User: A lysine juts from a helix on my target, beside a patch of nonpolar side chains. The target is a cytoplasmic protein from a candidate division WOR-3 bacterium, possibly just one domain, and the binder is a 77-residue minibinder.

Target: MKKVALFTFNTDPVAFAHALLNAIEMRAKGWDAKVVIEGDSVKFVSLLRNETKPFADVWRRARDTGAIDCVCKACARKAGVEPAAIEQDLMLCSEMNGHPSMARFMEQGYEVVVV

Starting binder: NLQKLTPKQKKEAIESKIFQMAFFIDFFEERSEATKNMYKKGKISKEEADEILKELLIELIQHYKQFKKDIEKILNN

This is the structural model for those sequences.
């Protein structure tokens, strides 16, 4: 079984949506695939709650399938989107100075892909 | 970066940057409204609200400057 952790930093909505779509597909194949949302991409956690936004449906699918591992706590706090993450029952990761740890995923056997 | 973009590729690249900038503008508006509402509810002081709004505006201006730089690069390809 393949283990993939997709770390999103990209502020391009199309790139973000493609990371979500690939995670959904990987999970449908029975892979242990997760998305970790960091940097300015944490803003999508708030914005894509609005179903009228492009790719809001992809965001909903990614959440509903359990593909979202966590949102960077430090990044979410700085962007003011912690309430949005909590409202959507998303985990906030902070194990490396307030940020998710890529090393933790690597130690757990995940291939880390940065998007 | 490719060596040279076709006119169609330039159009698509510009549209992508406009799309990204629209998301930053939407984020600024959402956070600004939330900040104003927190002030109205007494959850934060006027000074706290003003500082948050100032930081949001500075961030939006930085995104706009990067957007303009990106557009110029695409157009000058």
């Amino acid at each position: 079984m393949k283990k993939v952790a997709l770390f999103t930093f990209n502020t391009d909505p199309v790139a973000f949506a493609h990371a979500l779509l690939n995670a959904i597909e990987m999970r449908a194949k029975g892979w242990d695939a997760k998305v970790v949302i960091e940097g300015d991409s944490v803003k999508f956690v708030s914005l894509l709650r609005n179903e009228t936004k492009p790719f809001a449906d992809v965001w909903r699918r990614a959440r509903d399938t359990g593909a979202i591992d966590c949102v960077c706590k430090a990044c979410a706090r700085k962007a003011g989107v912690e309430p949005a993450a909590i409202e959507q029952d998303l985990m906030l990761c902070s194990e490396m100075n307030g940020h998710p740890s890529m090393a933790r995923f690597m130690e757990q056997g995940y291939e880390v892909v940065v998007v | 970066n490719l060596q040279k973009l076709t006119p169609k590729q330039k159009k698509e690249a510009i549209e992508s940057k406009i799309f990204q900038m629209a998301f930053f503008i939407d984020f600024f508006e959402e956070r600004s409204e939330a900040t104003k509402n927190m002030y109205k509810k007494g959850k934060i002081s006027k000074e706290e609200a003003d500082e948050i709004l100032k930081e949001l505006l500075i961030e939006l201006i930085q995104h706009y400057k990067q957007f303009k730089k990106d557009i110029e690069k695409i157009l000058n390809n």

Model: That lysine is the target's K43. The binder faces it with two helices: positions 16 to 34 lie on the first, and 59 and 63 on the second. All structures and binding effects here are computed estimates, untested by experiment.

User: Do the replacements F19Y, F24R, R31A and E59M give the target a stronger partner?

Model: No, a far weaker one is predicted. Originally, F19 rests against target P13, V14, P54 and F55, F24 touches target T11, R31 hydrogen-bonds to the target's A79 backbone, and E59 pairs with target K43. The variant has no reliable pose, so the cause is unclear. The start remains the parent sequence.

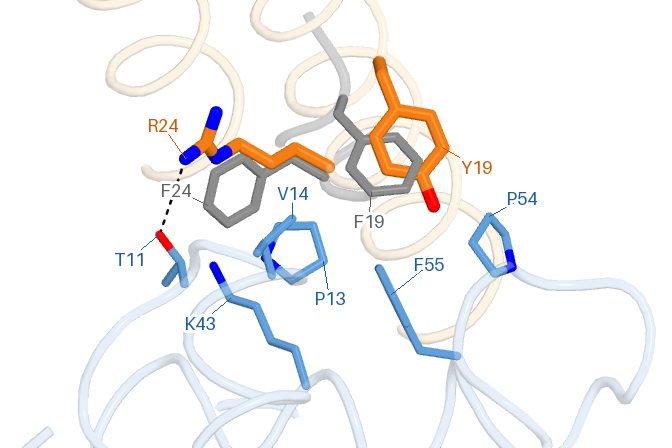
F19Y and F24R near target T11, P13, K43 and F55, with old side chains gray, new ones orange and target residues blue. Only one of the repeated predictions is pictured each time, with dashes for its possible hydrogen bonds; the text goes by what most predictions agree on, which may be fewer bonds.

User: Does the F24E variant hold onto the target as well as before?

Model: Yes, and better, in the model. Phenylalanine only leans on target T11, whereas glutamate forms a salt bridge with target K43, taking over from binder E59. An acid seems to suit this polar spot, and F24E enters the parent sequence.

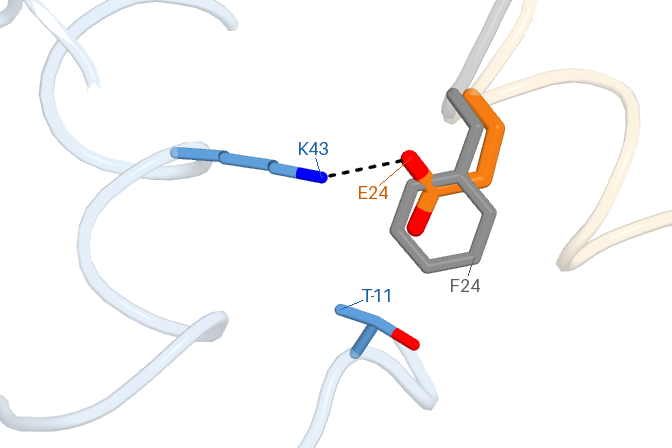
F24E with target T11 and K43.

User: How is binding affected by F19L with R31Q?

Model: Positively, by prediction. The smaller L19 keeps target P13 and P54 but gives up V14 and F55. Q31 loses arginine's hydrogen bond to target A79 and only grazes that area, while binder F23 gains target L48. Neither replacement can be credited alone, and both carry forward.

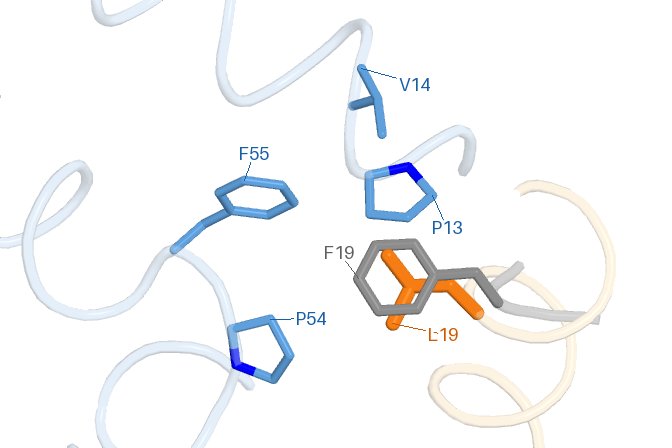
F19L with target P13, V14, P54 and F55.

User: Is binding preserved with S16M, L19Q, Q20M and A34F?

Model: No, predicted binding is greatly reduced. S16 has little contact to lose, but L19's packing goes, as does Q20's hold on the target's T11 to P13 stretch. The pose shifts, and F34, unlike alanine, reaches target R49, P83, A84 and E87. That new patch apparently cannot make up for the losses.

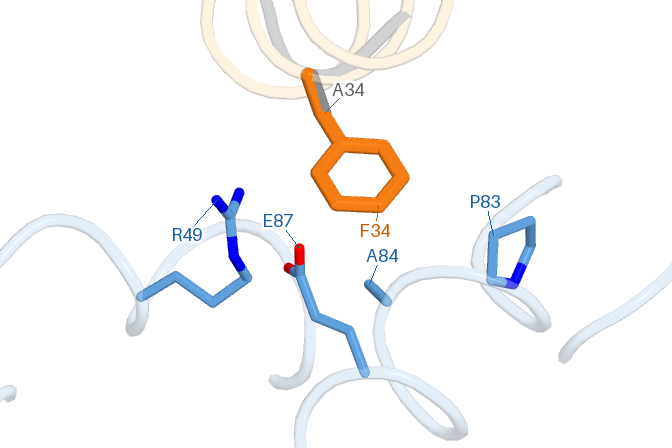
A34F with target R49, P83, A84 and E87, the old binder laid onto the new pose.

User: Would D26E and Q31I make a stronger partner?

Model: No, a much weaker one, as modelled. The longer E26 keeps aspartate's salt bridge to target K53 and adds packing there. I31, like glutamine, just brushes target A79 and G80. These small differences don't explain the drop.

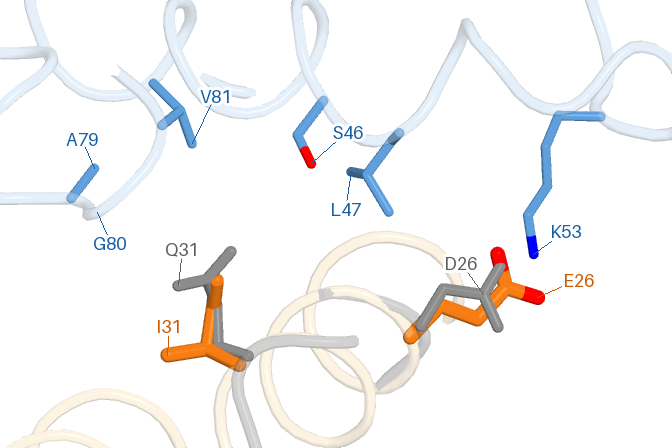
D26E and Q31I near target K53, A79 and G80.

User: With E24Q and F27L, does the binder hold on as well?

Model: No, it is expected to hold far less well. Neutral Q24 still hydrogen-bonds to target T11 but cannot form the salt bridge with K43. F27 spans target K43, L47, A79 and V81, while the smaller leucine touches T11 and misses the last two. Either loss could matter.

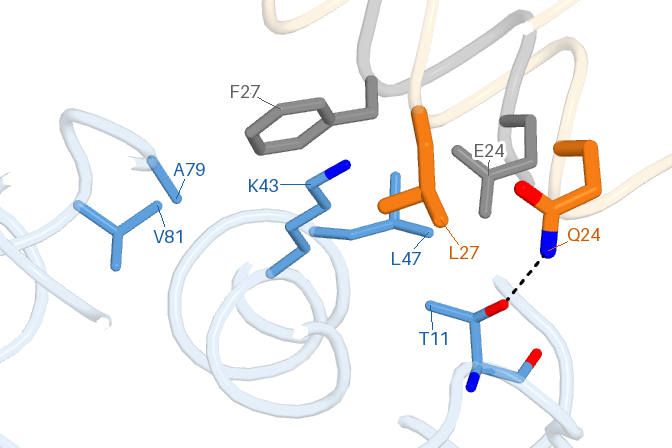
F27L and E24Q with target T11, K43, L47, A79 and V81.

User: What do S16K, F23W, D26M and H63K do to binding?

Model: They improve it in the prediction. Serine and histidine hardly reach the target, but K16 and K63 form salt bridges with its D12 and D40, respectively. W23 lays a larger ring on the patch phenylalanine occupies, target P13, F44, L47, L48 and P54. M26 trades the salt bridge with target K53 for packing against it. All four join the parent sequence, their separate contributions unknown.

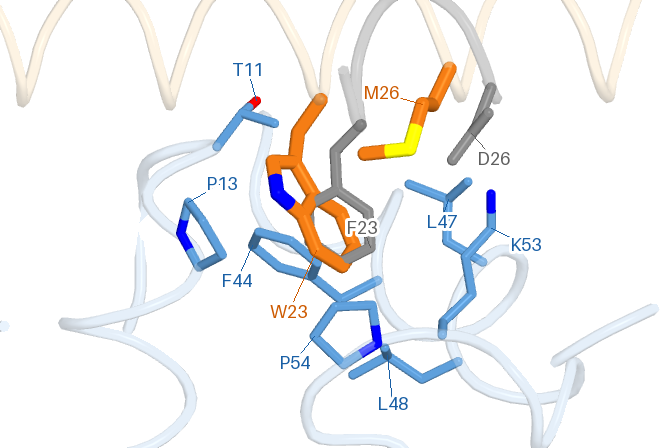
F23W and D26M with target P13, F44, L47, L48, K53 and P54.

User: Does binding survive L19N plus K63R?

Model: Computed binding is reduced. Leucine sits against target P13, which the polar asparagine only skims. R63 keeps lysine's salt bridge with target D40, so lost nonpolar contact is the likelier cause, though it isn't isolated.

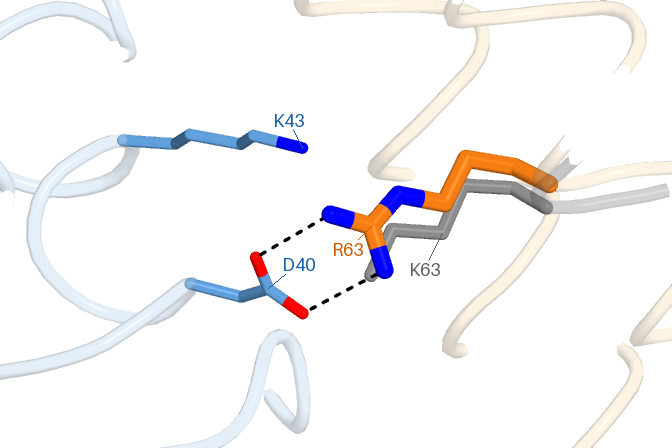
K63R with target D40 and K43.

User: Does the target get a stronger partner from L19E, F27D, E30Y and Q31E?

Model: No, the predicted partner is far weaker, with no dependable pose. Acids replace L19 and F27, which both cover nonpolar target surface, and the loosely engaged Q31. Tyrosine replaces E30, which hydrogen-bonds to target S46. The cost of burying charges is a plausible cause.

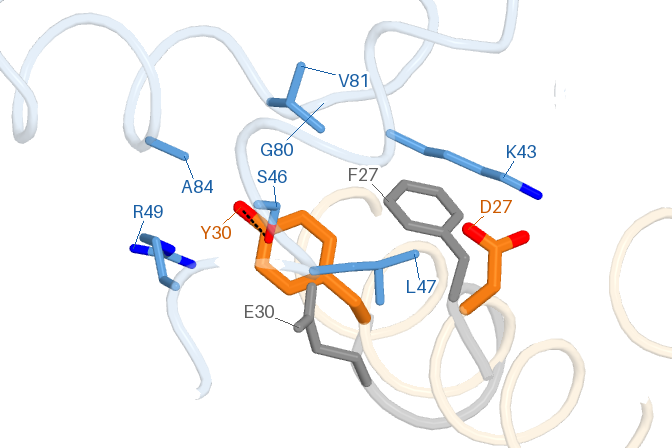
E30Y and F27D near target K43, S46, L47 and V81.

User: Does the M26R variant keep its grip?

Model: It grips less well in the model. Methionine lies along target K53, while arginine hardly meets it, perhaps because both are positive. Binder E30 also leaves target S46 and L47 to pair with K53.

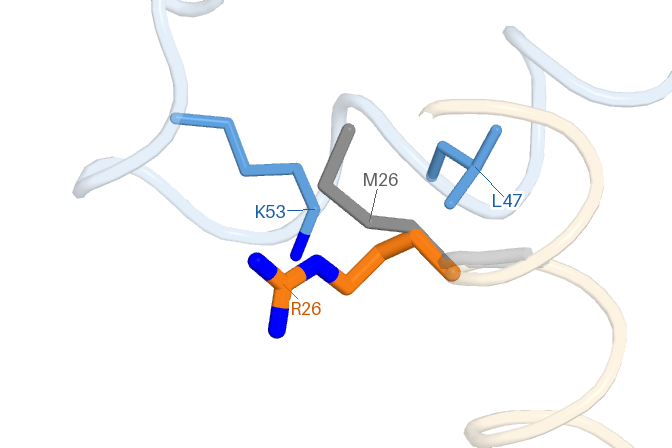
M26R with target L47 and K53.

User: How does binding respond to F27E and E30R?

Model: Very negatively, by prediction, and no convincing pose emerges. The variant removes the ring covering target L47, A79 and V81, along with the acid bonded to target S46. It also brings a positive charge near target R49 and K53. Any of these could contribute.

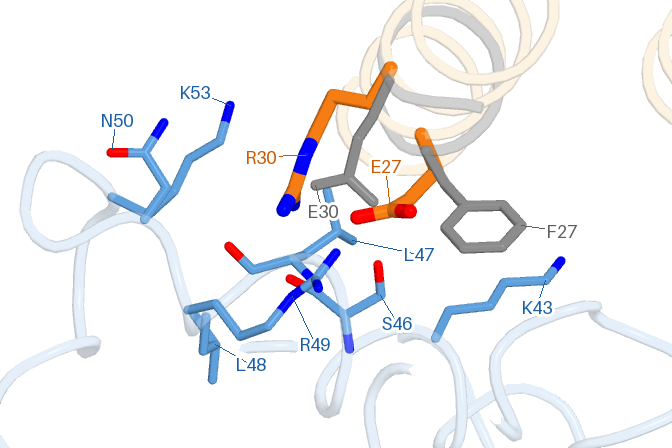
F27E and E30R near target K43, S46, L47 and R49, the variant laid onto the earlier pose.

User: Is binding maintained with W23F and E24L?

Model: No, modelled binding falls sharply. F23 keeps most of tryptophan's contacts but loses target L48. L24 still touches target T11 and K43, yet offers neither glutamate's hydrogen bond nor its salt bridge. Packing alone may not suffice there.

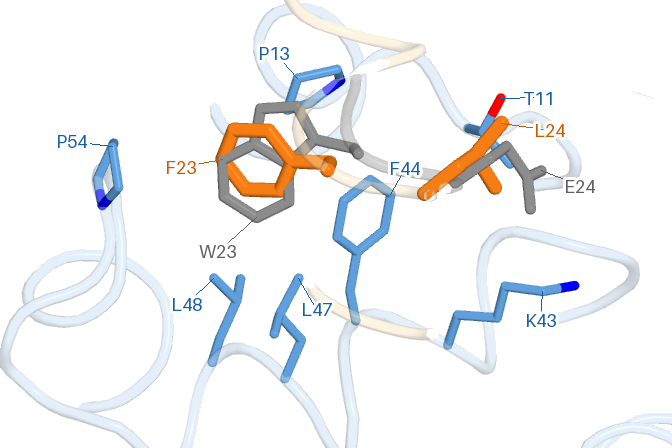
W23F and E24L with target T11, K43, F44, L47 and L48.

User: And is W23F with E24K a stronger partner?

Model: No, it is predicted to be much weaker. F23 loses target L48, though it reaches F55. K24 makes no lasting contact, plausibly repelled by target K43, glutamate's partner. With W23F in both variants, the share due to position 24 is uncertain.

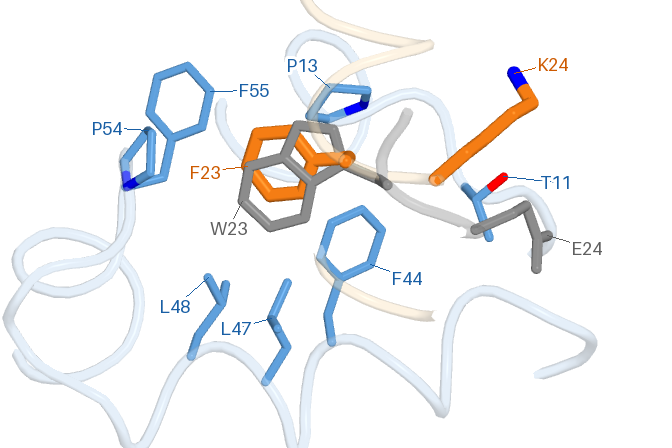
W23F and E24K with target T11, P13, F44, L48 and F55.

User: Does E30K hold the target as well as the parent sequence does?

Model: No, less well, according to the model. Glutamate hydrogen-bonds to target S46 and rests on L47. Lysine bonds to the S46 backbone and loses L47, while binder M26 loses target K53. A positive charge probably fits poorly near target R49 and K53.

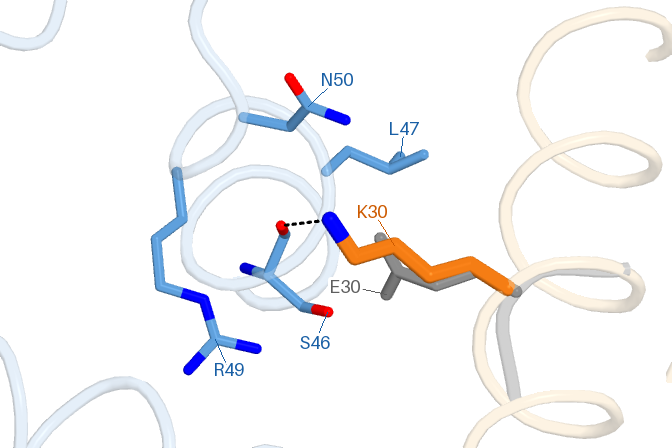
E30K with target S46, L47, R49 and N50.

User: What is the effect of E30K together with E59K?

Model: Strongly negative in the prediction, with no trustworthy pose. In the current parent sequence, E59 pairs with target K43, despite lying near the like-charged target D40. E30K alone costs less, so reversing this second charge appears to add harm, perhaps by repelling K43.

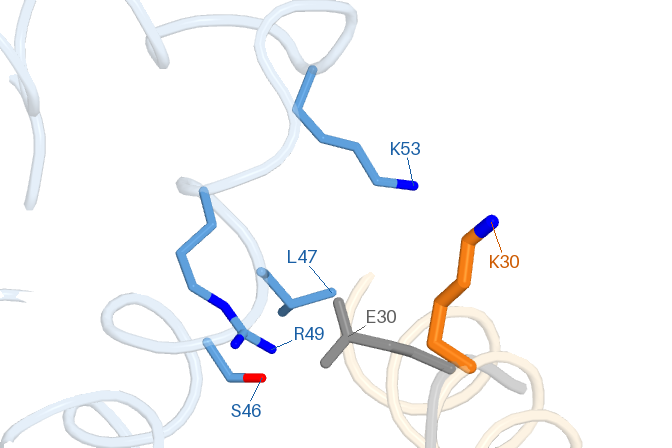
E30K near target S46, L47, R49 and K53, the variant laid onto the earlier pose.

User: Is binding preserved in the variant with Q20F and E24A?

Model: No, expected binding is far lower, and the pose is uncertain. Q20 hydrogen-bonds to target D12, and E24 engages target T11 and K43. Neither phenylalanine nor alanine can supply those side-chain bonds, which likely leaves this polar area poorly matched.

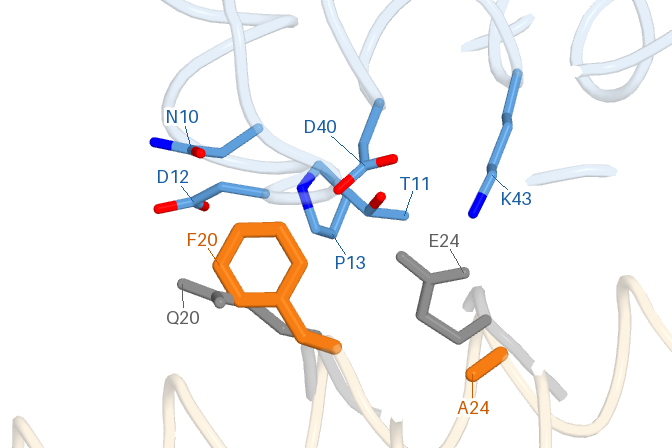
Q20F and E24A near target T11, D12 and K43, the variant laid onto the earlier pose.

User: Does K63Y make the binder a stronger partner?

Model: No, a far weaker one is computed. Tyrosine hydrogen-bonds to target D40 and K43 but gives up lysine's salt bridge with D40, and binder Q20 loses its bond to target D12. The positive charge seems worth having, even beside K43.

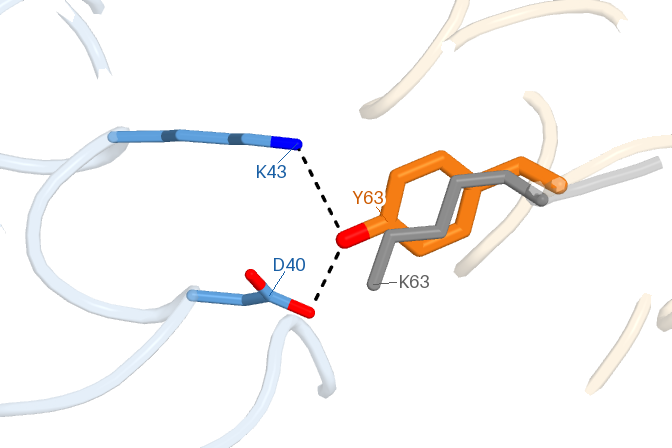
K63Y with target D40 and K43.

User: Does the E24R variant hold on as well as before?

Model: No, its predicted hold is much poorer, with no settled pose. A positive side chain replaces the acid that binds target T11 and K43. This single replacement supports the inference that K43 governs the charge preferred here, despite nearby target D40.

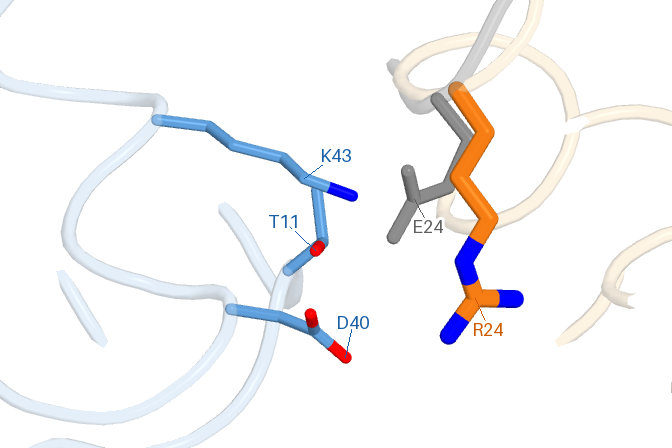
E24R near target T11, D40 and K43, the variant laid onto the earlier pose.

User: Which design comes out best, and what does this target want?

Model: The best carries S16K, F19L, F23W, F24E, D26M, R31Q and H63K. Its predicted binding is far better than the start's, with a confidently modelled interface.

Final binder: NLQKLTPKQKKEAIEKKILQMAWEIMFFEEQSEATKNMYKKGKISKEEADEILKELLIELIQKYKQFKKDIEKILNN

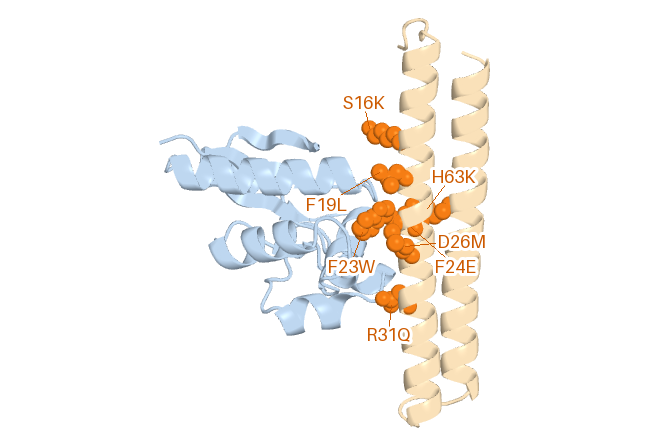
The final complex, target pale blue and binder pale orange, with side chains that differ from the start as orange spheres.

The predictions favor a nonpolar center on the binder's first helix: tryptophan at 23 over target P13, F44, L47, L48 and P54, phenylalanine at 27 reaching target A79 and V81, and leucine at 19 and methionine at 26 alongside. Most of these preferences rest on combined replacements.

Around that center they favor matched polar groups: glutamate at 24 and 59 for target K43, lysine at 63 for target D40, lysine at 16 and glutamine at 20 for target D12, and glutamate at 30 for target S46. Single replacements give the clearest warnings, against positive charge at 24, 26 or 30 and tyrosine at 63. Less directly, the predictions discourage shrinking or charging the ring at 27 and making 19 polar.